Side-chain replacements in an antibody against a CoA-binding domain protein

The target was a CoA-binding domain-containing protein from the Parcubacteria group, and the sequence used may represent one domain of it. The site was mostly helical, with a few adjoining loop residues, and mixed hydrophobic side chains with charged ones.

Target sequence: MTKTAAIIGASADRSKFGNKAVRAFRLAGYEVYPVNLHEQFIEGLKAYKSLNEIPGTVDVASVYVRSDVGLTIAPQIIDKGVKEVFLNPGTASEPLLTYLEERGVRVRQECSITAQGFRPVDFT

Starting antibody Fv, heavy (VH) and light (VL) chains: VH: QVQLVQSGAEVKKPGASVKVSCKAFGYTFSYHFTHWVRQAPGQGLEWVGWILPLLGWTNYAQKFQGRVTMTRDTSISTAYMELSRLRSDDTAVYYCARAGRGYPGLAIWGQGTMVTVSS VL: DIQMTQSPSSVSASVGDRVTIACRASESIDDQLNWYQQRPGKAPQLLIYAASNLESGVPSRFSGSGSGTDFTLTINSLQPEDFATYYCQQSYRDRRTFGGGTKLEIK

Co-folded model of the target and the binder:
Amino acid sequence: MTKTAAIIGASADRSKFGNKAVRAFRLAGYEVYPVNLHEQFIEGLKAYKSLNEIPGTVDVASVYVRSDVGLTIAPQIIDKGVKEVFLNPGTASEPLLTYLEERGVRVRQECSITAQGFRPVDFT
Amino acid sequence: QVQLVQSGAEVKKPGASVKVSCKAFGYTFSYHFTHWVRQAPGQGLEWVGWILPLLGWTNYAQKFQGRVTMTRDTSISTAYMELSRLRSDDTAVYYCARAGRGYPGLAIWGQGTMVTVSS
Amino acid sequence: DIQMTQSPSSVSASVGDRVTIACRASESIDDQLNWYQQRPGKAPQLLIYAASNLESGVPSRFSGSGSGTDFTLTINSLQPEDFATYYCQQSYRDRRTFGGGTKLEIK
């Protein structure tokens, strides 16, 4: 079964990590769902305004938003049944960790691109 | 070092309200959920709800919707639970509790506050 | 809210016995089940979190297992201090529910 990934805070700007992550997870073989409030498409993929709008399941979420924004999205992460979350550098906070971990989500505080076996610098 | 200290016992008449306090020590109060759990004499544990002090977010057990209000004062690291329109079957020990760091499960408990509702 | 059913409601046992307590959820809760011990007049104490993980300081004679809807707490080689009431509690998503409790009494 193809694993699914949501990129929370995905970007259409190819210089930003939220864009590089969309491309990296696609290379890693995921079905990728970019989440962005404003864009209709990111890297040719339909972008969704929220996790709730994504059809089907989401196995992994990778977070590229500030922790205060991430905390407001955390209930959707739980409701969608996401079991693994990457909090990329600069996105974690104690209340966000507490929310997710108290509900049994595996949280990885690391670069999700590196975790997929790629180097962010290789994405132009 | 991590500790929760609750207010003293209360005796109330039916129809009144009660407000129990829970003061936190040894951790950043705003960042951790405070849970409330009650236990009627000779009975089991019953979850009442939680509050996240940073945002004031709450979630209550269905049974208590409309009668319970959870608040906090972050300046004194204190959570509150107010239960209104008291009945005799609200007689119980009320505990506050916090989950352990990094996992589910209520690892830290207050000493409990006995609330007695009688005419 | 998710219902949690504990069995038995009470059990009599002797020091050195193996005791097993069951807990069933009304719907799947994955591994999000916790176990507590409560002695008379005391606040509950966490024993096991997420079905099978021992809380710090809990003796290794306690173990937990299960996932989905069916969970078990096992006490190997029962000790005098283990005579207490035991509760399961689901922590699936936002709300929490305790089981009805199992009183473990000396035979």

All structures and outcomes here were predicted by computer, and none was checked in the laboratory. Antibody residues are labelled heavy or light, and numbering runs sequentially along each chain shown. Each candidate carried one replacement and was compared with the current lead, meaning the best design up to that point.

The first candidate changed heavy Arg101 to Gly in CDR-H3, and the predicted effect was strongly negative. The arginine had formed a salt bridge with target Glu94. Glycine has no side chain to pair with an acid and also makes a loop more flexible. Either could have mattered, but the candidate could not be placed reliably on the target, so the cause remained uncertain. The starting design stayed the current lead.

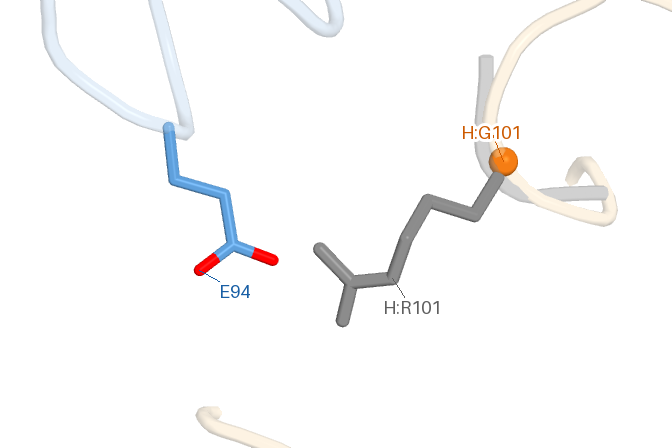
Heavy Arg101 to Gly near target Glu94, overlaid on the earlier design's pose, with the old side chain gray, the new one orange and target residues blue. Only one of the repeated predictions is pictured each time, with dashes for its possible hydrogen bonds; the text goes by what most predictions agree on, which may be fewer bonds.

Changing heavy Trp57 to Tyr in CDR-H2 was expected to hurt badly. The tryptophan had rested against target Leu71, Pro75 and Tyr99, a largely hydrophobic patch. No dependable arrangement of the complex emerged with tyrosine, so its contacts were unknown. Its smaller ring may have covered too little of the patch, and tryptophan was kept.

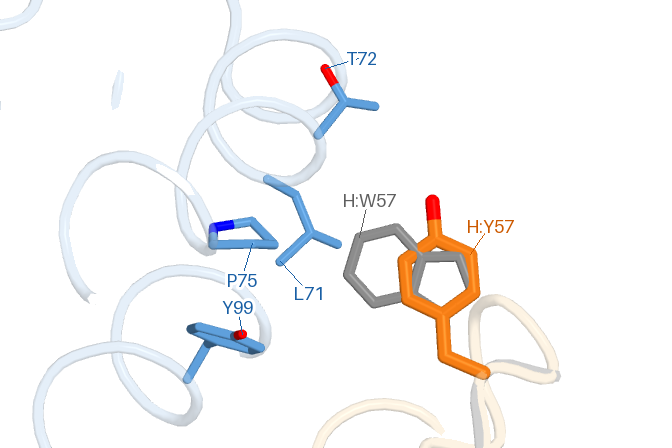
Heavy Trp57 to Tyr, overlaid on the earlier design's pose, with target Leu71, Thr72, Pro75 and Tyr99.

The replacement of heavy Gly102 to His, in CDR-H3, was predicted to make little difference. Glycine had only grazed target Glu101, whereas histidine lay against it and formed a hydrogen bond. A new polar contact need not bring a net gain, since both partners must give up interactions with water, and that may have applied here. The current lead was unchanged.

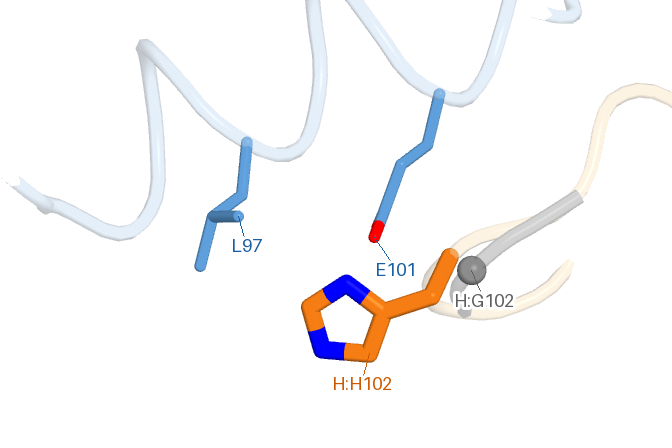
Heavy Gly102 to His, with target Leu97 and Glu101.

For heavy Trp50 to Asp in CDR-H2, the predicted effect was strongly positive. Tryptophan had made only marginal contact with target Arg103. The aspartate sat near the like charge of target Glu102, while heavy Phe33 lost its contact with target Thr98 and light Arg96 lost a hydrogen bond to the backbone of target Glu102. These changes did not explain the gain, although a small acid might suit the surroundings of target Arg103 better than a bulky ring. This candidate became the current lead.

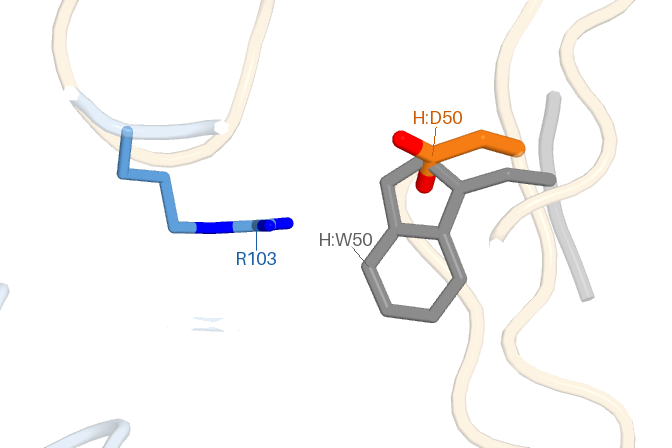
Heavy Trp50 to Asp, with target Arg103.

Next came light Arg96 to Trp in CDR-L3, which was expected to help. In the current lead, the arginine had formed a salt bridge with target Glu102, whereas tryptophan only brushed target Glu102 and Arg103. Contacts also shifted elsewhere. Heavy His32 gave up its hydrogen bond to target Glu94, settled against target Thr98 and Glu102, and hydrogen-bonded to the latter. Heavy Phe33 stopped packing against that glutamate, and heavy His35 lost its hydrogen bond to it. The benefit may have come from this rearrangement or from removing a positive charge near target Arg103. The replacement was carried forward.

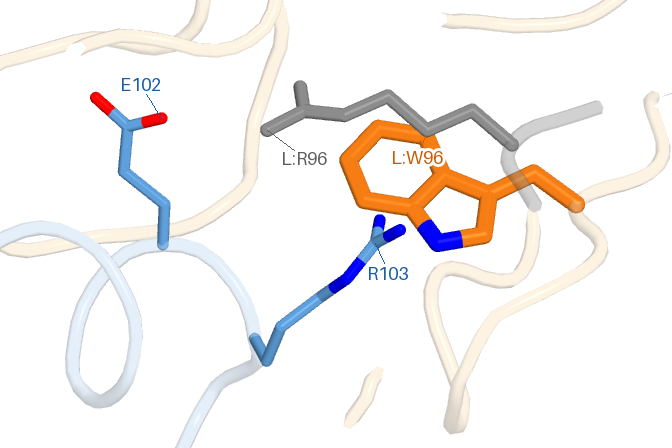
Light Arg96 to Trp, with target Glu102 and Arg103.

Reverting heavy Asp50 to Trp in this background had a large negative predicted effect. By now the aspartate formed a salt bridge with target Arg103, which the restored tryptophan scarcely contacted. Light Asp94 picked up a salt bridge to that arginine and heavy Phe33 regained contact with target Glu102, while light Arg93 left target Ile78. The result suggested that the charge pair at heavy position 50 was hard to make up for, and aspartate stayed.

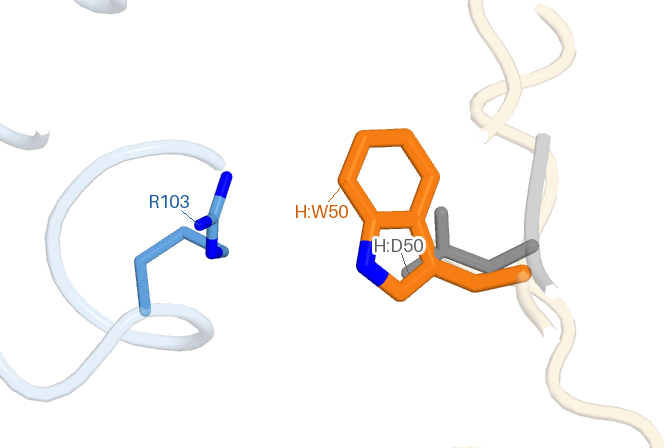
Heavy Asp50 to Trp, with target Arg103.

Changing light Arg93 to Lys in CDR-L3 was predicted to be about neutral. Both side chains lay against target Ile78. Lysine added a hydrogen bond to the backbone of target Asp79, and light Asp30 came into contact with target Lys83. The two long, positively charged residues seemed interchangeable here, and the current lead kept its arginine.

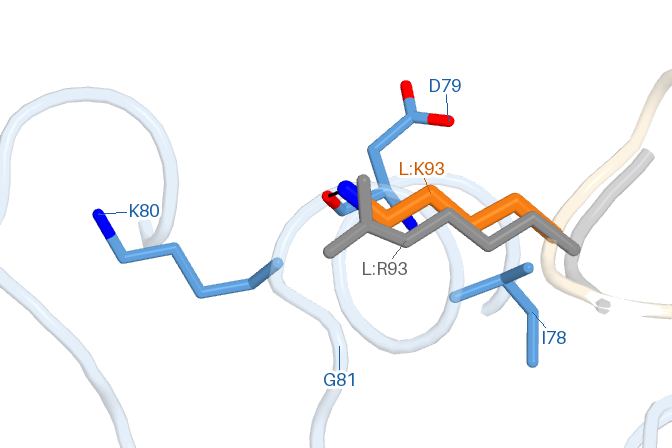
Light Arg93 to Lys, with target Ile78, Asp79, Lys80 and Gly81.

At the same position, light Arg93 to Thr was expected to hurt. The contact with target Ile78 disappeared, and threonine found no consistent partner on the target. Arginine and lysine both have long hydrocarbon stems that can lie against a hydrophobic residue, and threonine was probably too short to reach. It was not adopted.

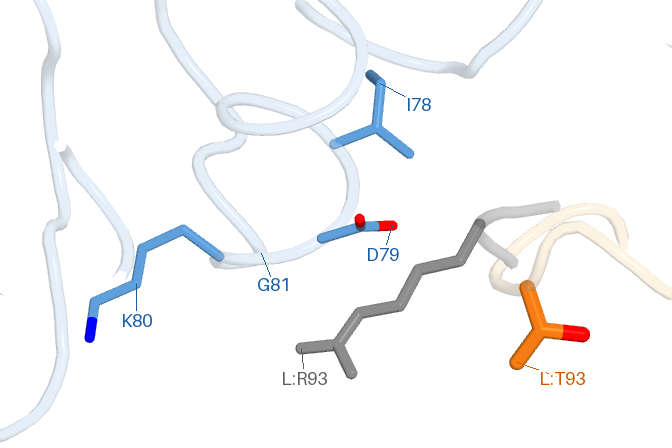
Light Arg93 to Thr, with target Ile78, Asp79, Lys80 and Gly81.

With heavy Tyr103 to Phe in CDR-H3, the prediction was essentially unchanged. Each ring made only glancing contact with target Glu101 and Glu102, so the tyrosine hydroxyl appeared to contribute little. The current lead stood.

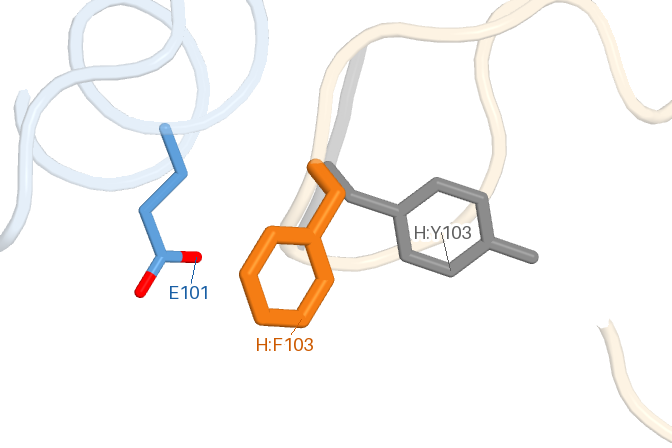
Heavy Tyr103 to Phe, with target Glu101.

Another candidate changed heavy Tyr103 to His, and the predicted effect was positive. Histidine skimmed target Glu101 and Glu102 just as tyrosine had, so the contacts offered no explanation. A smaller, polar ring may have been better suited to the edge of this acidic patch. This candidate became the current lead.

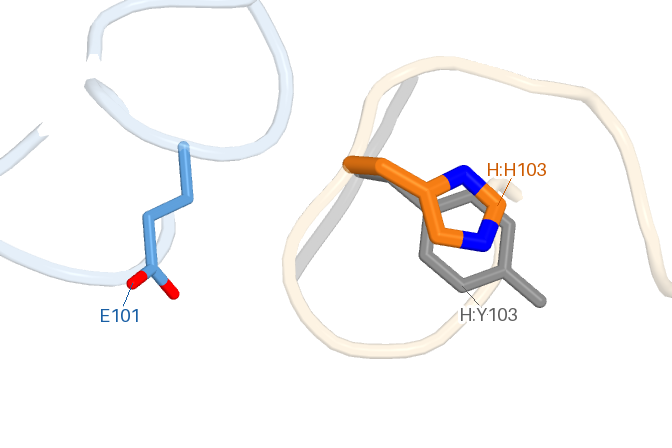
Heavy Tyr103 to His, with target Glu101.

Changing heavy Asp50 to Asn was expected to hurt greatly. The salt bridge with target Arg103 was lost and asparagine held no lasting contact with the target, although the backbone of light Arg93 gained a hydrogen bond to that arginine. Asparagine is nearly the size of aspartate but uncharged, so this comparison pointed to the negative charge, beyond small size alone, as the useful feature. Aspartate was retained.

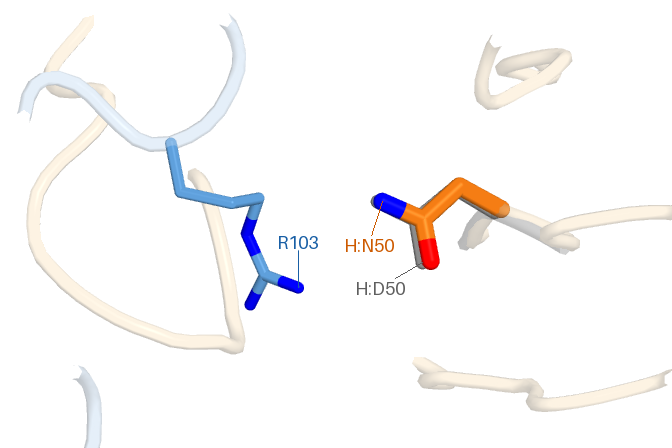
Heavy Asp50 to Asn, with target Arg103.

In CDR-H1, heavy His32 to Arg gave a strongly negative predicted effect. Arginine kept the packing against target Thr98 and Glu102 and turned the hydrogen bond with that glutamate into a salt bridge. The backbone of heavy Tyr31 also gained a hydrogen bond to target Thr98, and heavy Phe33 packed against target Glu102. These apparently favorable contacts did not account for the outcome. Perhaps a long, flexible side chain was costly to fit where a compact ring had been. Histidine stayed.

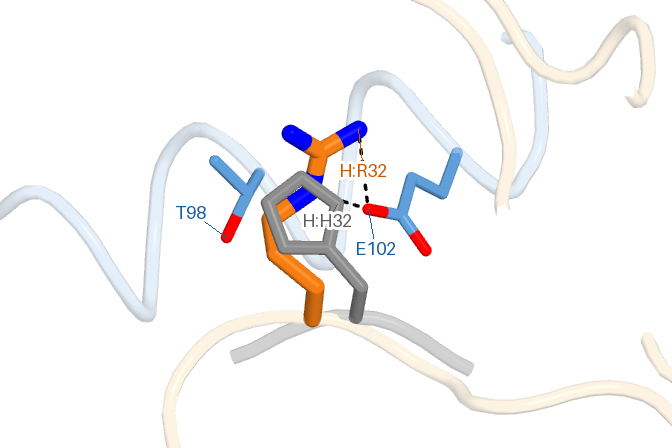
Heavy His32 to Arg, with target Thr98 and Glu102.

One position along, heavy Phe33 to Tyr was expected to hurt severely. Both rings lay against target Tyr99 and Arg103, but the hydrogen bond from this residue's backbone to target Glu102 was lost. Target Arg103 gained hydrogen bonds from the backbones of light Arg93 and Asp94, along with packing from light Trp96. The added hydroxyl may have nudged the interface out of its preferred fit, and the candidate was set aside.

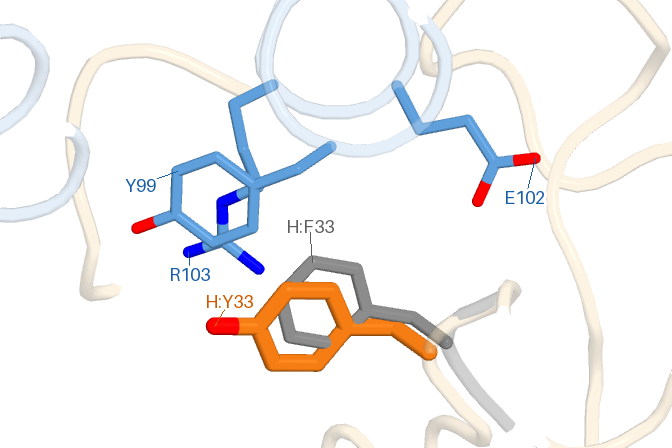
Heavy Phe33 to Tyr, with target Tyr99, Glu102 and Arg103.

For heavy His103 to Lys, the predicted effect was large and negative. Like histidine, lysine hardly met target Glu101 and Glu102, and it formed no salt bridge with either. Heavy Trp57 gained a contact with target Thr72, which did not explain the decline. Since all three ring side chains fared better here, shape may have mattered more than positive charge. Histidine was kept.

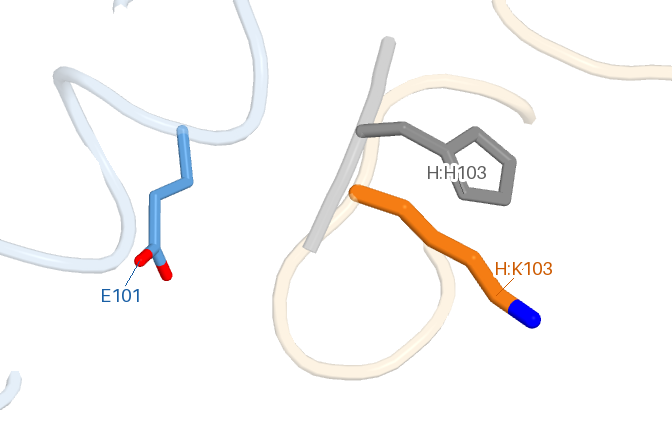
Heavy His103 to Lys, with target Glu101.

The best design overall combined heavy Trp50 to Asp, light Arg96 to Trp and heavy Tyr103 to His. Relative to the start, the predicted effect was strongly positive, and the interface was modelled with confidence.

Final sequence: VH: QVQLVQSGAEVKKPGASVKVSCKAFGYTFSYHFTHWVRQAPGQGLEWVGDILPLLGWTNYAQKFQGRVTMTRDTSISTAYMELSRLRSDDTAVYYCARAGRGHPGLAIWGQGTMVTVSS VL: DIQMTQSPSSVSASVGDRVTIACRASESIDDQLNWYQQRPGKAPQLLIYAASNLESGVPSRFSGSGSGTDFTLTINSLQPEDFATYYCQQSYRDRWTFGGGTKLEIK

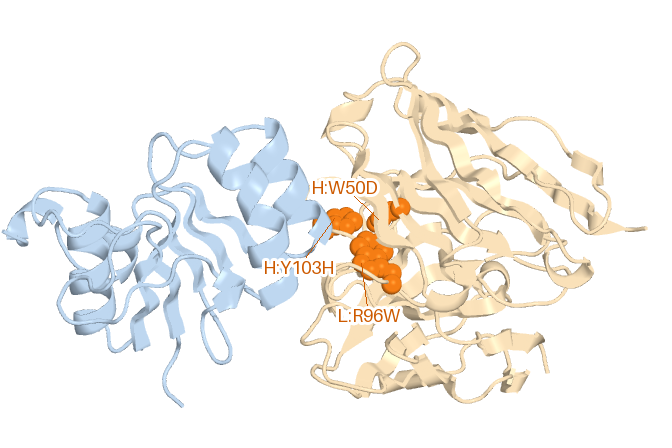
The whole final complex, with the target pale blue, the antibody pale orange and the side chains that differ from the start as orange spheres.

Taken together, the predictions favored a binder organized around target Tyr99, Glu102 and Arg103. Heavy Asp50 and light Asp94 paired with the arginine, and the acid at heavy position 50 was strongly preferred. Heavy His32 and Phe33 supplied compact rings and hydrogen bonds to the glutamate, with heavy Ala99 alongside. Heavy Trp57, Leu52 and Leu55 covered the hydrophobic patch of target Leu71, Pro75 and Tyr99. Around this core, the predictions favored a long basic residue at light position 93, tryptophan over arginine at light position 96 and histidine at heavy position 103. They also favored arginine over glycine at heavy position 101, although its initial salt bridge was absent from the final model. They argued against a neutral residue at heavy position 50, a smaller ring at heavy 57, larger side chains at heavy 32 and 33, lysine at heavy 103 and a short side chain at light 93. Placing a positive charge beside the target's glutamates was not in itself enough to improve predicted binding.